Interviewer: A tryptophan stands out in a loop of this target, a thioredoxin domain-containing protein from Lahexavirus. The target sequence is: MTNVKFFTAAWCVNCKNIKPVVEQYANVEYVDIDTEAGMEAASKLGIRGIPTLVKEDGEKISGANIHKVKEFLGVM

The binder is a nanobody, numbered sequentially along its chain, and it starts as: EVQLVESGGGLVQAGGSLRLSCAASGFTSLILKRTWYRQAPGKEREWVAAIYRDGSIDYADSVKGRFTISRDNSKNTVYLQMNSLKPEDTAVYYCNVAIPLNPDYYRWYWGQGTQVTVSS

Co-folded model of the target and the binder:
């Protein structure tokens, strides 16, 4: 299964919407951008929005379109 | 274009007060979260205070009881009232706002910062 970092926050409805799909098809490390460490991690990767998924190879996708998320995870 | 303009920084003696402002423009959506950060020379950027769309507020322990975050939604402006200032509060203060960019993505934006210098 693909390993991903999932940049998220508690107030992010769109993050909640994709979470079940991401967890179904990937091993997830959550990064909370409402923490200092999480915002710093986002800054270092050039991430300026959520939801954002990052693979181990640095490839990333943003947004909550389920079709695109599944495609990113190799399902579609 | 989204723009954030901080103001209100300056030089103040220890024990003094300053009020920072951050005015946001260039968008039509509601702001979901407003956050103040600060960065002292040679240090990592530090979270200070946040106010959410629903009005809930959080503070870093180091500023609790001395700083007050507030907002004016009609002006898309967030404020930071800083009282009982200490030399350790010396930093560039940045505002950060999170807004919906489109229906499935939330983006945050940074201001350029305003310098606060507290002399002993």
């Amino acid at each position: 299964m693909t390993n991903v970092k999932f940049f998220t926050a508690a107030w992010c409805v769109n993050c909640k919407n994709i979470k079940p799909v991401v967890e179904q098809y990937a091993n997830v490390e959550y990064v909370d951008i409402d923490t200092e460490a999480g915002m710093e991690a986002a800054s270092k990767l050039g991430i300026r929005g959520i939801p954002t998924l990052v693979k181990e190879d640095g490839e990333k996708i943003s947004g909550a379109n389920i079709h695109k998320v599944k495609e990113f995870l190799g399902v579609m | 274009e989204v723009q954030l303009v901080e103001s209100g920084g300056g030089l103040v003696q220890a024990g003094g007060s300053l009020r920072l402002s951050c005015a946001a423009s260039g968008f039509t959506s509601l702001i979901l979260k407003r956050t103040w950060y600060r960065q002292a020379p040679g240090k990592e950027r530090e979270w200070v205070a946040a106010i959410y769309r629903d009005g809930s507020i959080d503070y870093a322990d180091s500023v609790k009881g001395r700083f007050t975050i507030s907002r004016d939604n009609s002006k898309n402006t967030v404020y930071l009232q800083m009282n009982s200032l200490k030399p350790e509060d010396t930093a560039v203060y940045y505002c950060n706002v999170a807004i919906p960019l489109n229906p499935d993505y939330y983006r945050w934006y940074w201001g350029q910062g305003t310098q606060v210098t507290v002399s002993s």

What surrounds that tryptophan?

Designer: Target Trp11 precedes Cys12 and Asn14. The site also includes a loop from Ile47 to Pro51, helical residues such as Met39, and a stretch from Ser62 to Asn65. All the complexes here are models, and every binding outcome is predicted from them rather than measured. Each variant is compared with the reference, the best design so far.

Interviewer: What does Asn102Thr do in the binder's CDR3?

Designer: It is predicted to strengthen binding, so this variant becomes the reference. Neither side chain makes steady contact with the target. Binder Tyr106 gains a hydrogen bond to target Asn14, so threonine may act indirectly through the loop's shape.

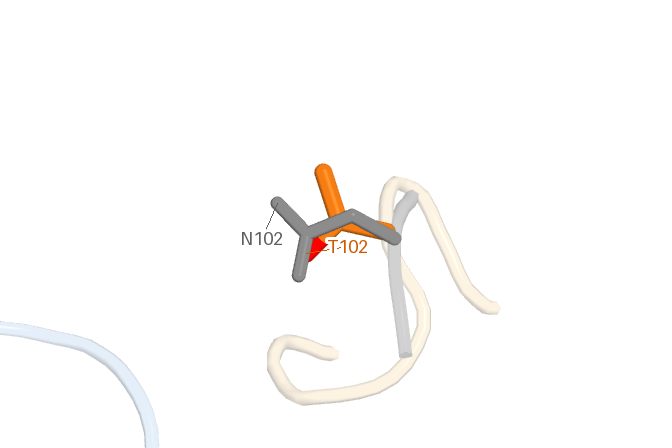
Asn102Thr, with no target residue near enough to draw; close-ups show old side chains in gray, new ones in orange and target residues in blue. Dashes in these pictures mark polar contacts in a single prediction; a bond that most other predictions lack is treated as absent in the text.

Interviewer: How about Leu32Pro in CDR1 with Asn96Gly in CDR3?

Designer: Predicted affinity falls sharply. Binder Leu32 rests against target Trp11 and binder Asn96 only grazes target Met39, but the variant has no reliable placement. Proline restricts a backbone and glycine loosens it, so either could disturb the loops.

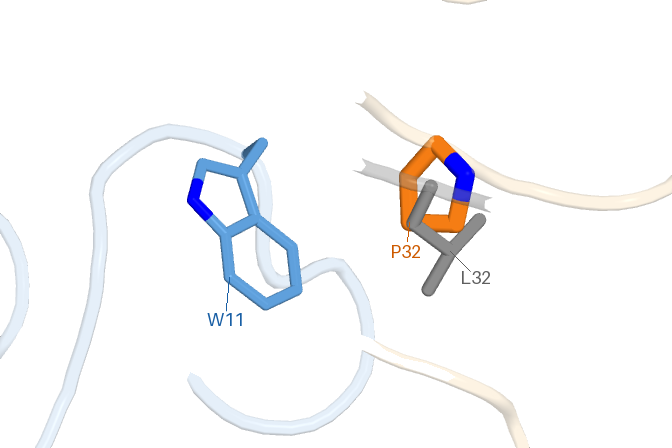
Leu32Pro beside target Trp11.

Interviewer: And Tyr106Gln with Trp108Ile, both in CDR3?

Designer: That variant scores far below the reference. Both positions keep their backbone hydrogen bonds, to target Ile50 and Arg48 respectively. But glutamine loses the tyrosine's packing on target Trp11, Cys12, Asn14 and Ile50. The binder's tryptophan spans target Ile33, Met39, Ala42 and Ile47 through Ile50, whereas isoleucine packs only against Trp11 and Ile33. Backbone pairing apparently cannot make up for the missing rings.

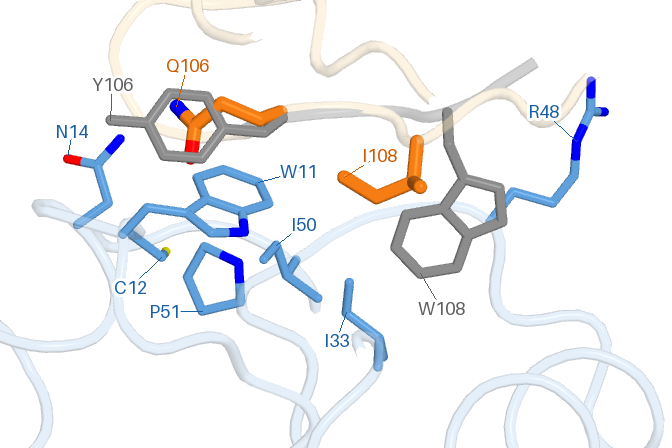
Tyr106Gln and Trp108Ile near target Trp11, Cys12, Ile33, Arg48 and Ile50.

Interviewer: What about Tyr52Asp in CDR2, with Ala98Leu and Tyr105Ile in CDR3?

Designer: Together they are expected to hurt. Aspartate gives up the tyrosine's contact with target Trp11, while leucine touches that ring as alanine does. Binder Tyr105 lies along target Gly49, Ile50, Ser62 and Gly63 and hydrogen-bonds to the Gly49 backbone, but isoleucine retains only Ser62. Binder Leu32 and Lys33 also slip off Trp11, so the cost could have several sources.

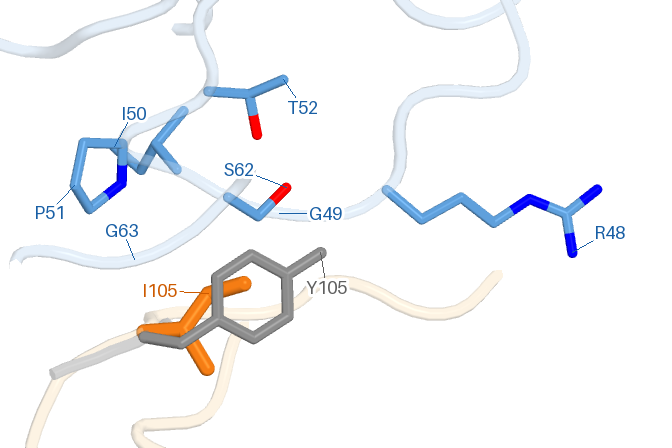
Tyr105Ile near target Gly49, Ile50, Ser62 and Gly63.

Interviewer: Suppose Lys33Pro in CDR1 comes with Tyr106Phe?

Designer: The pair is predicted to impair binding severely, and the model finds no convincing pose. Proline cannot replace binder Lys33's salt bridge to target Asp34, and phenylalanine lacks the tyrosine's hydroxyl. With both changed at once, we cannot tell whether phenylalanine alone would be tolerated.

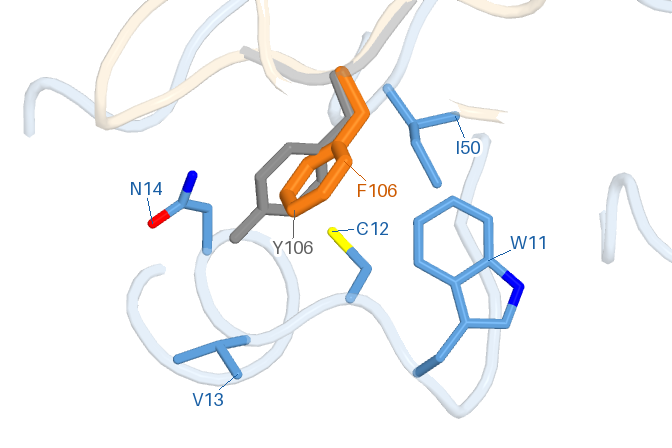
Tyr106Phe near target Trp11, Cys12, Asn14 and Ile50.

Interviewer: What happens with Pro103Ala in CDR3?

Designer: It scores level with the reference, which stays in place. Both residues hydrogen-bond to target Asn14 through their backbone, so the proline ring seems dispensable.

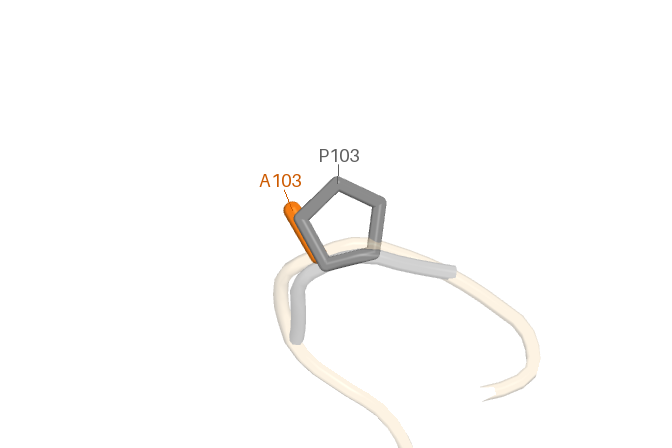
Pro103Ala, with no target residue close enough to be shown.

Interviewer: How do Lys33Tyr, Tyr105Val and Tyr106Arg fare together?

Designer: Predicted affinity drops steeply. The variant has no trustworthy pose, so its contacts are unknown. It removes the charge facing target Asp34 and both tyrosine rings flanking target Ile50, and any of those losses could matter.

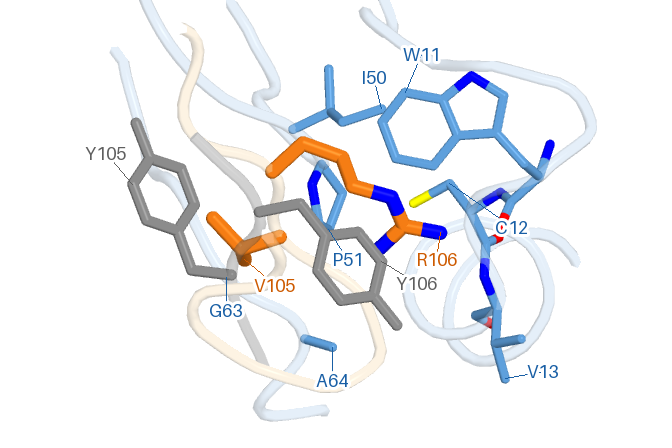
Tyr105Val and Tyr106Arg, overlaid on the earlier design's pose, near target Trp11, Cys12, Ile50 and Gly63.

Interviewer: And Tyr52Val, Asp104Gln and Trp108Ser?

Designer: They are expected to hurt badly, and the binder's position becomes uncertain. In the reference, binder Tyr52 meets target Trp11, and Asp104 in CDR3 hydrogen-bonds to target Asn14 and Ala64. Serine is far too small to cover the surface under binder Trp108, which makes it a plausible but unproven cause.

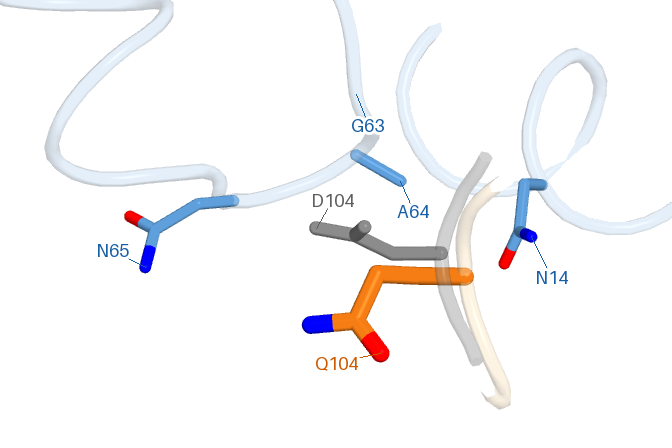
Asp104Gln, superimposed on the earlier design's pose, near target Asn14, Gly63, Ala64 and Asn65.

Interviewer: What does Tyr105Arg do by itself?

Designer: It is predicted to weaken binding greatly. Arginine only brushes target Asn14, Ile50, Pro51, Ser62 and Gly63, and the hydrogen bond to the target's Gly49 backbone disappears. Glycines leave backbone exposed, and a flat ring probably lies against it better than a flexible, charged chain can.

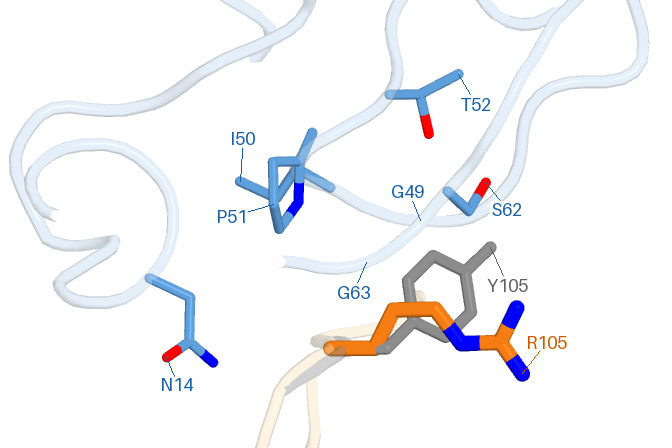
Tyr105Arg near target Gly49, Ile50, Pro51, Ser62 and Gly63.

Interviewer: What about Tyr52Arg with Arg107Thr in CDR3?

Designer: This variant scores well below the reference, by a large margin. Arginine at 52 merely skims target Trp11 and Asp34. Threonine removes a like-charge pairing with target Arg48 and hydrogen-bonds to its backbone, but gives up binder Arg107's packing against it. Lost packing at either position may outweigh the relief in charge.

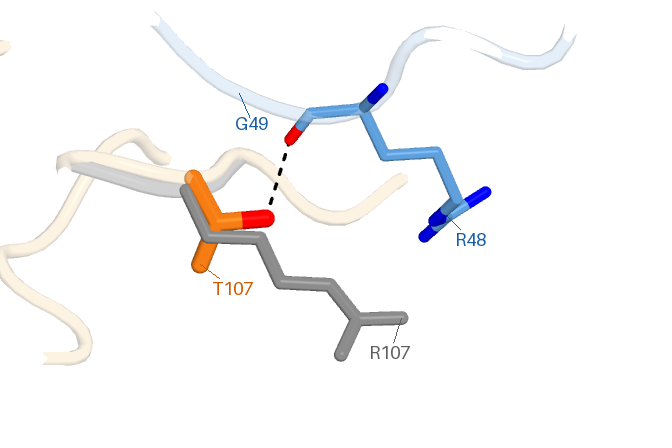
Arg107Thr beside target Arg48 and Gly49.

Interviewer: And Tyr52Leu with Ala98Ile?

Designer: Predicted affinity rises, and both mutations enter the reference. Both positions contact target Trp11 before and after, while binder Lys33 stops packing against target Asp34. The contacts don't explain the gain. Isoleucine may fit the tryptophan more snugly than alanine, but neither mutation appears alone.

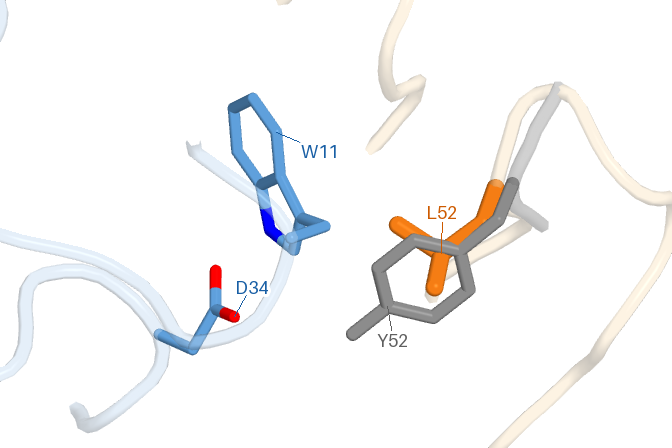
Tyr52Leu near target Trp11 and Asp34.

Interviewer: How does Leu32Met compare?

Designer: Predicted affinity is essentially unchanged, so leucine stays. Methionine also rests on target Trp11, although binder Leu52 loses its contact there. Either hydrophobic side chain seems adequate at 32.

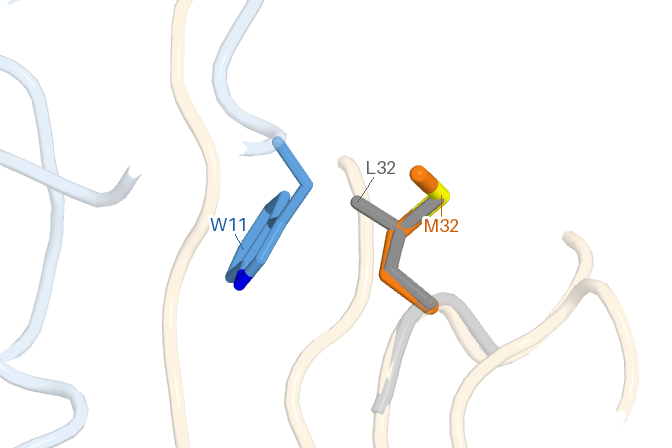
Leu32Met next to target Trp11.

Interviewer: What follows from Asn96Tyr with Tyr106Asp?

Designer: The combination is predicted to impair binding. Tyrosine at 96 turns a glancing touch on target Met39 into proper packing. Aspartate at 106 keeps the backbone pairing with target Ile50 but loses the ring's packing on Trp11, Cys12 and Ile50. A short, charged group probably suits that nonpolar patch poorly.

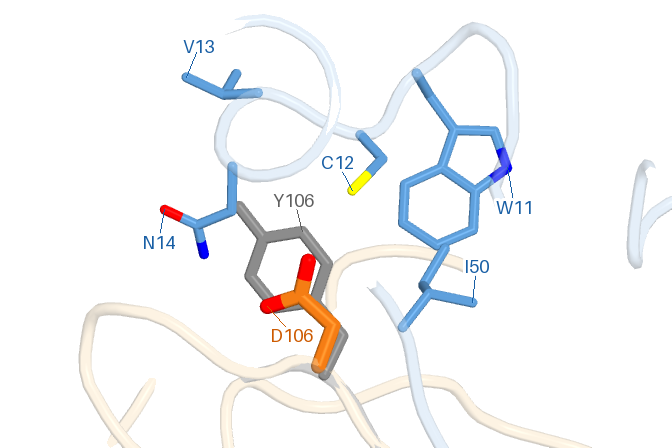
Tyr106Asp near target Trp11, Cys12, Asn14 and Ile50.

Interviewer: What about Tyr105Arg on the current reference?

Designer: It scores below this reference too. Arginine now packs against target Ser62 and Gly63, but still lacks the tyrosine's contacts with Gly49 and Ile50, including the hydrogen bond. Two backgrounds thus favor tyrosine over arginine.

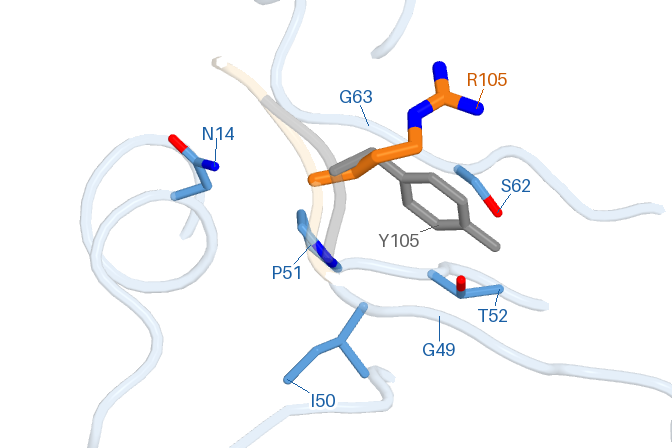
Tyr105Arg among target Gly49, Ile50, Ser62 and Gly63.

Interviewer: And Leu52Tyr, Pro103Arg and Asp104Leu?

Designer: They are predicted to improve binding, and all three are carried forward. The restored tyrosine contacts target Trp11, and arginine keeps the backbone hydrogen bond to target Asn14. Leucine at 104 preserves the main-chain bonds to target Asn14 and Ala64. It gives up aspartate's side-chain bond to Ala64 and packs on Ala64 and Asn65 instead of Gly63 and Ala64. Avoiding a charge against that surface might help, though no mutation can be credited separately.

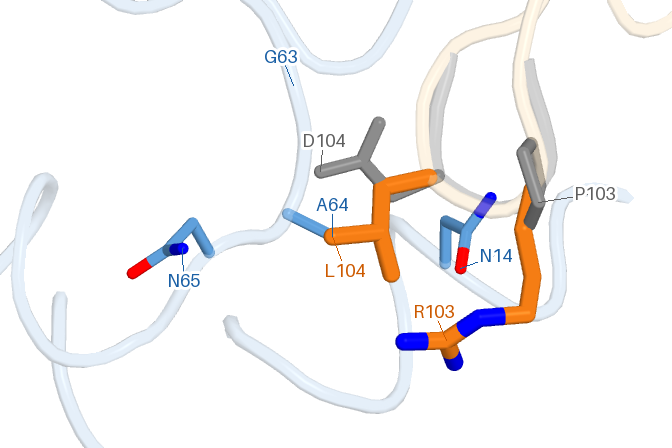
Pro103Arg and Asp104Leu near target Asn14, Gly63, Ala64 and Asn65.

Interviewer: How about Tyr52Phe with Tyr105Ile?

Designer: Predicted affinity falls. Phenylalanine keeps the contact with target Trp11, whereas isoleucine again reaches only target Ser62 and cannot hydrogen-bond to Gly49 as tyrosine does. That makes position 105 the likelier cause.

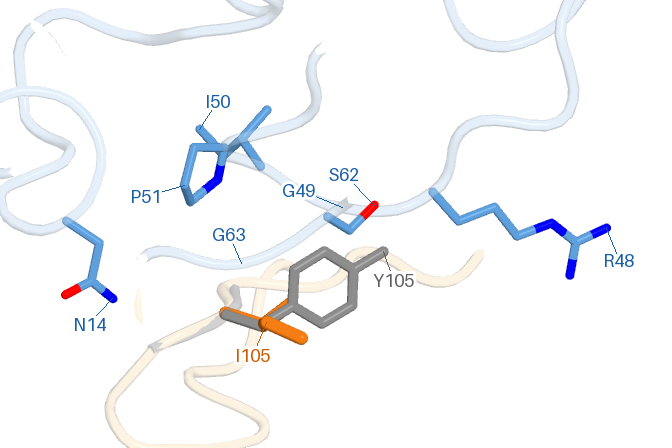
Tyr105Ile near target Gly49, Ile50, Ser62 and Gly63.

Interviewer: What does Arg103Gly do?

Designer: It is expected to hurt. The backbone hydrogen bond to target Asn14 goes, binder Leu104 leaves target Asn65, and binder Leu32 leaves target Trp11. Proline, alanine and arginine all hold that bond, so glycine's flexibility may be what unsettles the loop.

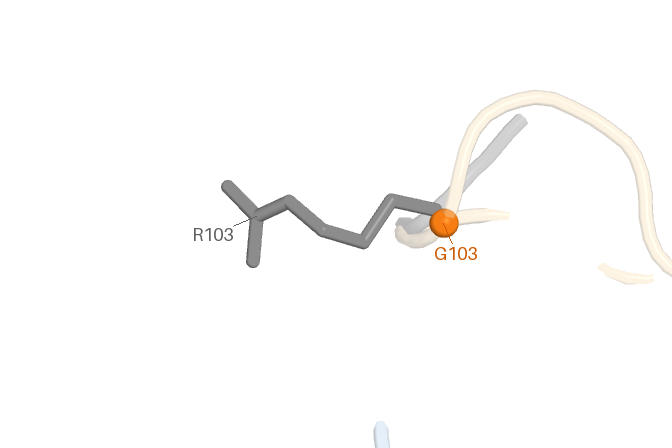
Arg103Gly, with no target residue within drawing range.

Interviewer: Which design comes out best overall?

Designer: The one carrying Ala98Ile, Asn102Thr, Pro103Arg and Asp104Leu, with position 52 back at tyrosine. It scores far above the start, and its interface is modeled with confidence. Its sequence is: EVQLVESGGGLVQAGGSLRLSCAASGFTSLILKRTWYRQAPGKEREWVAAIYRDGSIDYADSVKGRFTISRDNSKNTVYLQMNSLKPEDTAVYYCNVIIPLTRLYYRWYWGQGTQVTVSS

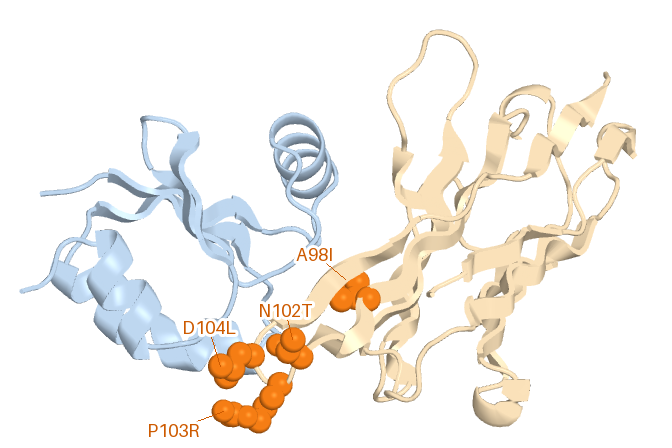
The final complex, with the target in pale blue, the binder in pale orange and side chains that differ from the start as orange spheres.

Interviewer: So what does this target want from a binder?

Designer: The predictions favor an aromatic CDR3 whose backbone pairs with target Arg48, Ile50 and Ala64. Binder Tyr105 lies along target Gly49 and Gly63, Tyr106 packs on Trp11, Cys12 and Ile50, and Trp108 covers the hydrophobic patch around Met39 and Ile47. The case for Tyr105 is firmest, because the other two change only alongside other mutations.

Around target Trp11, they favor hydrophobic or aromatic side chains at binder positions 32, 52 and 98, with binder Lys33 retained opposite target Asp34. Position 102 prefers threonine to asparagine, 103 accepts several residues that keep its backbone bond to target Asn14, and 104 accommodates leucine. The modeled outcomes argue against glycine at 103 and against small or charged replacements for the CDR3 rings. More tentatively, they also discourage a charge at 52 and proline at 32 or 33.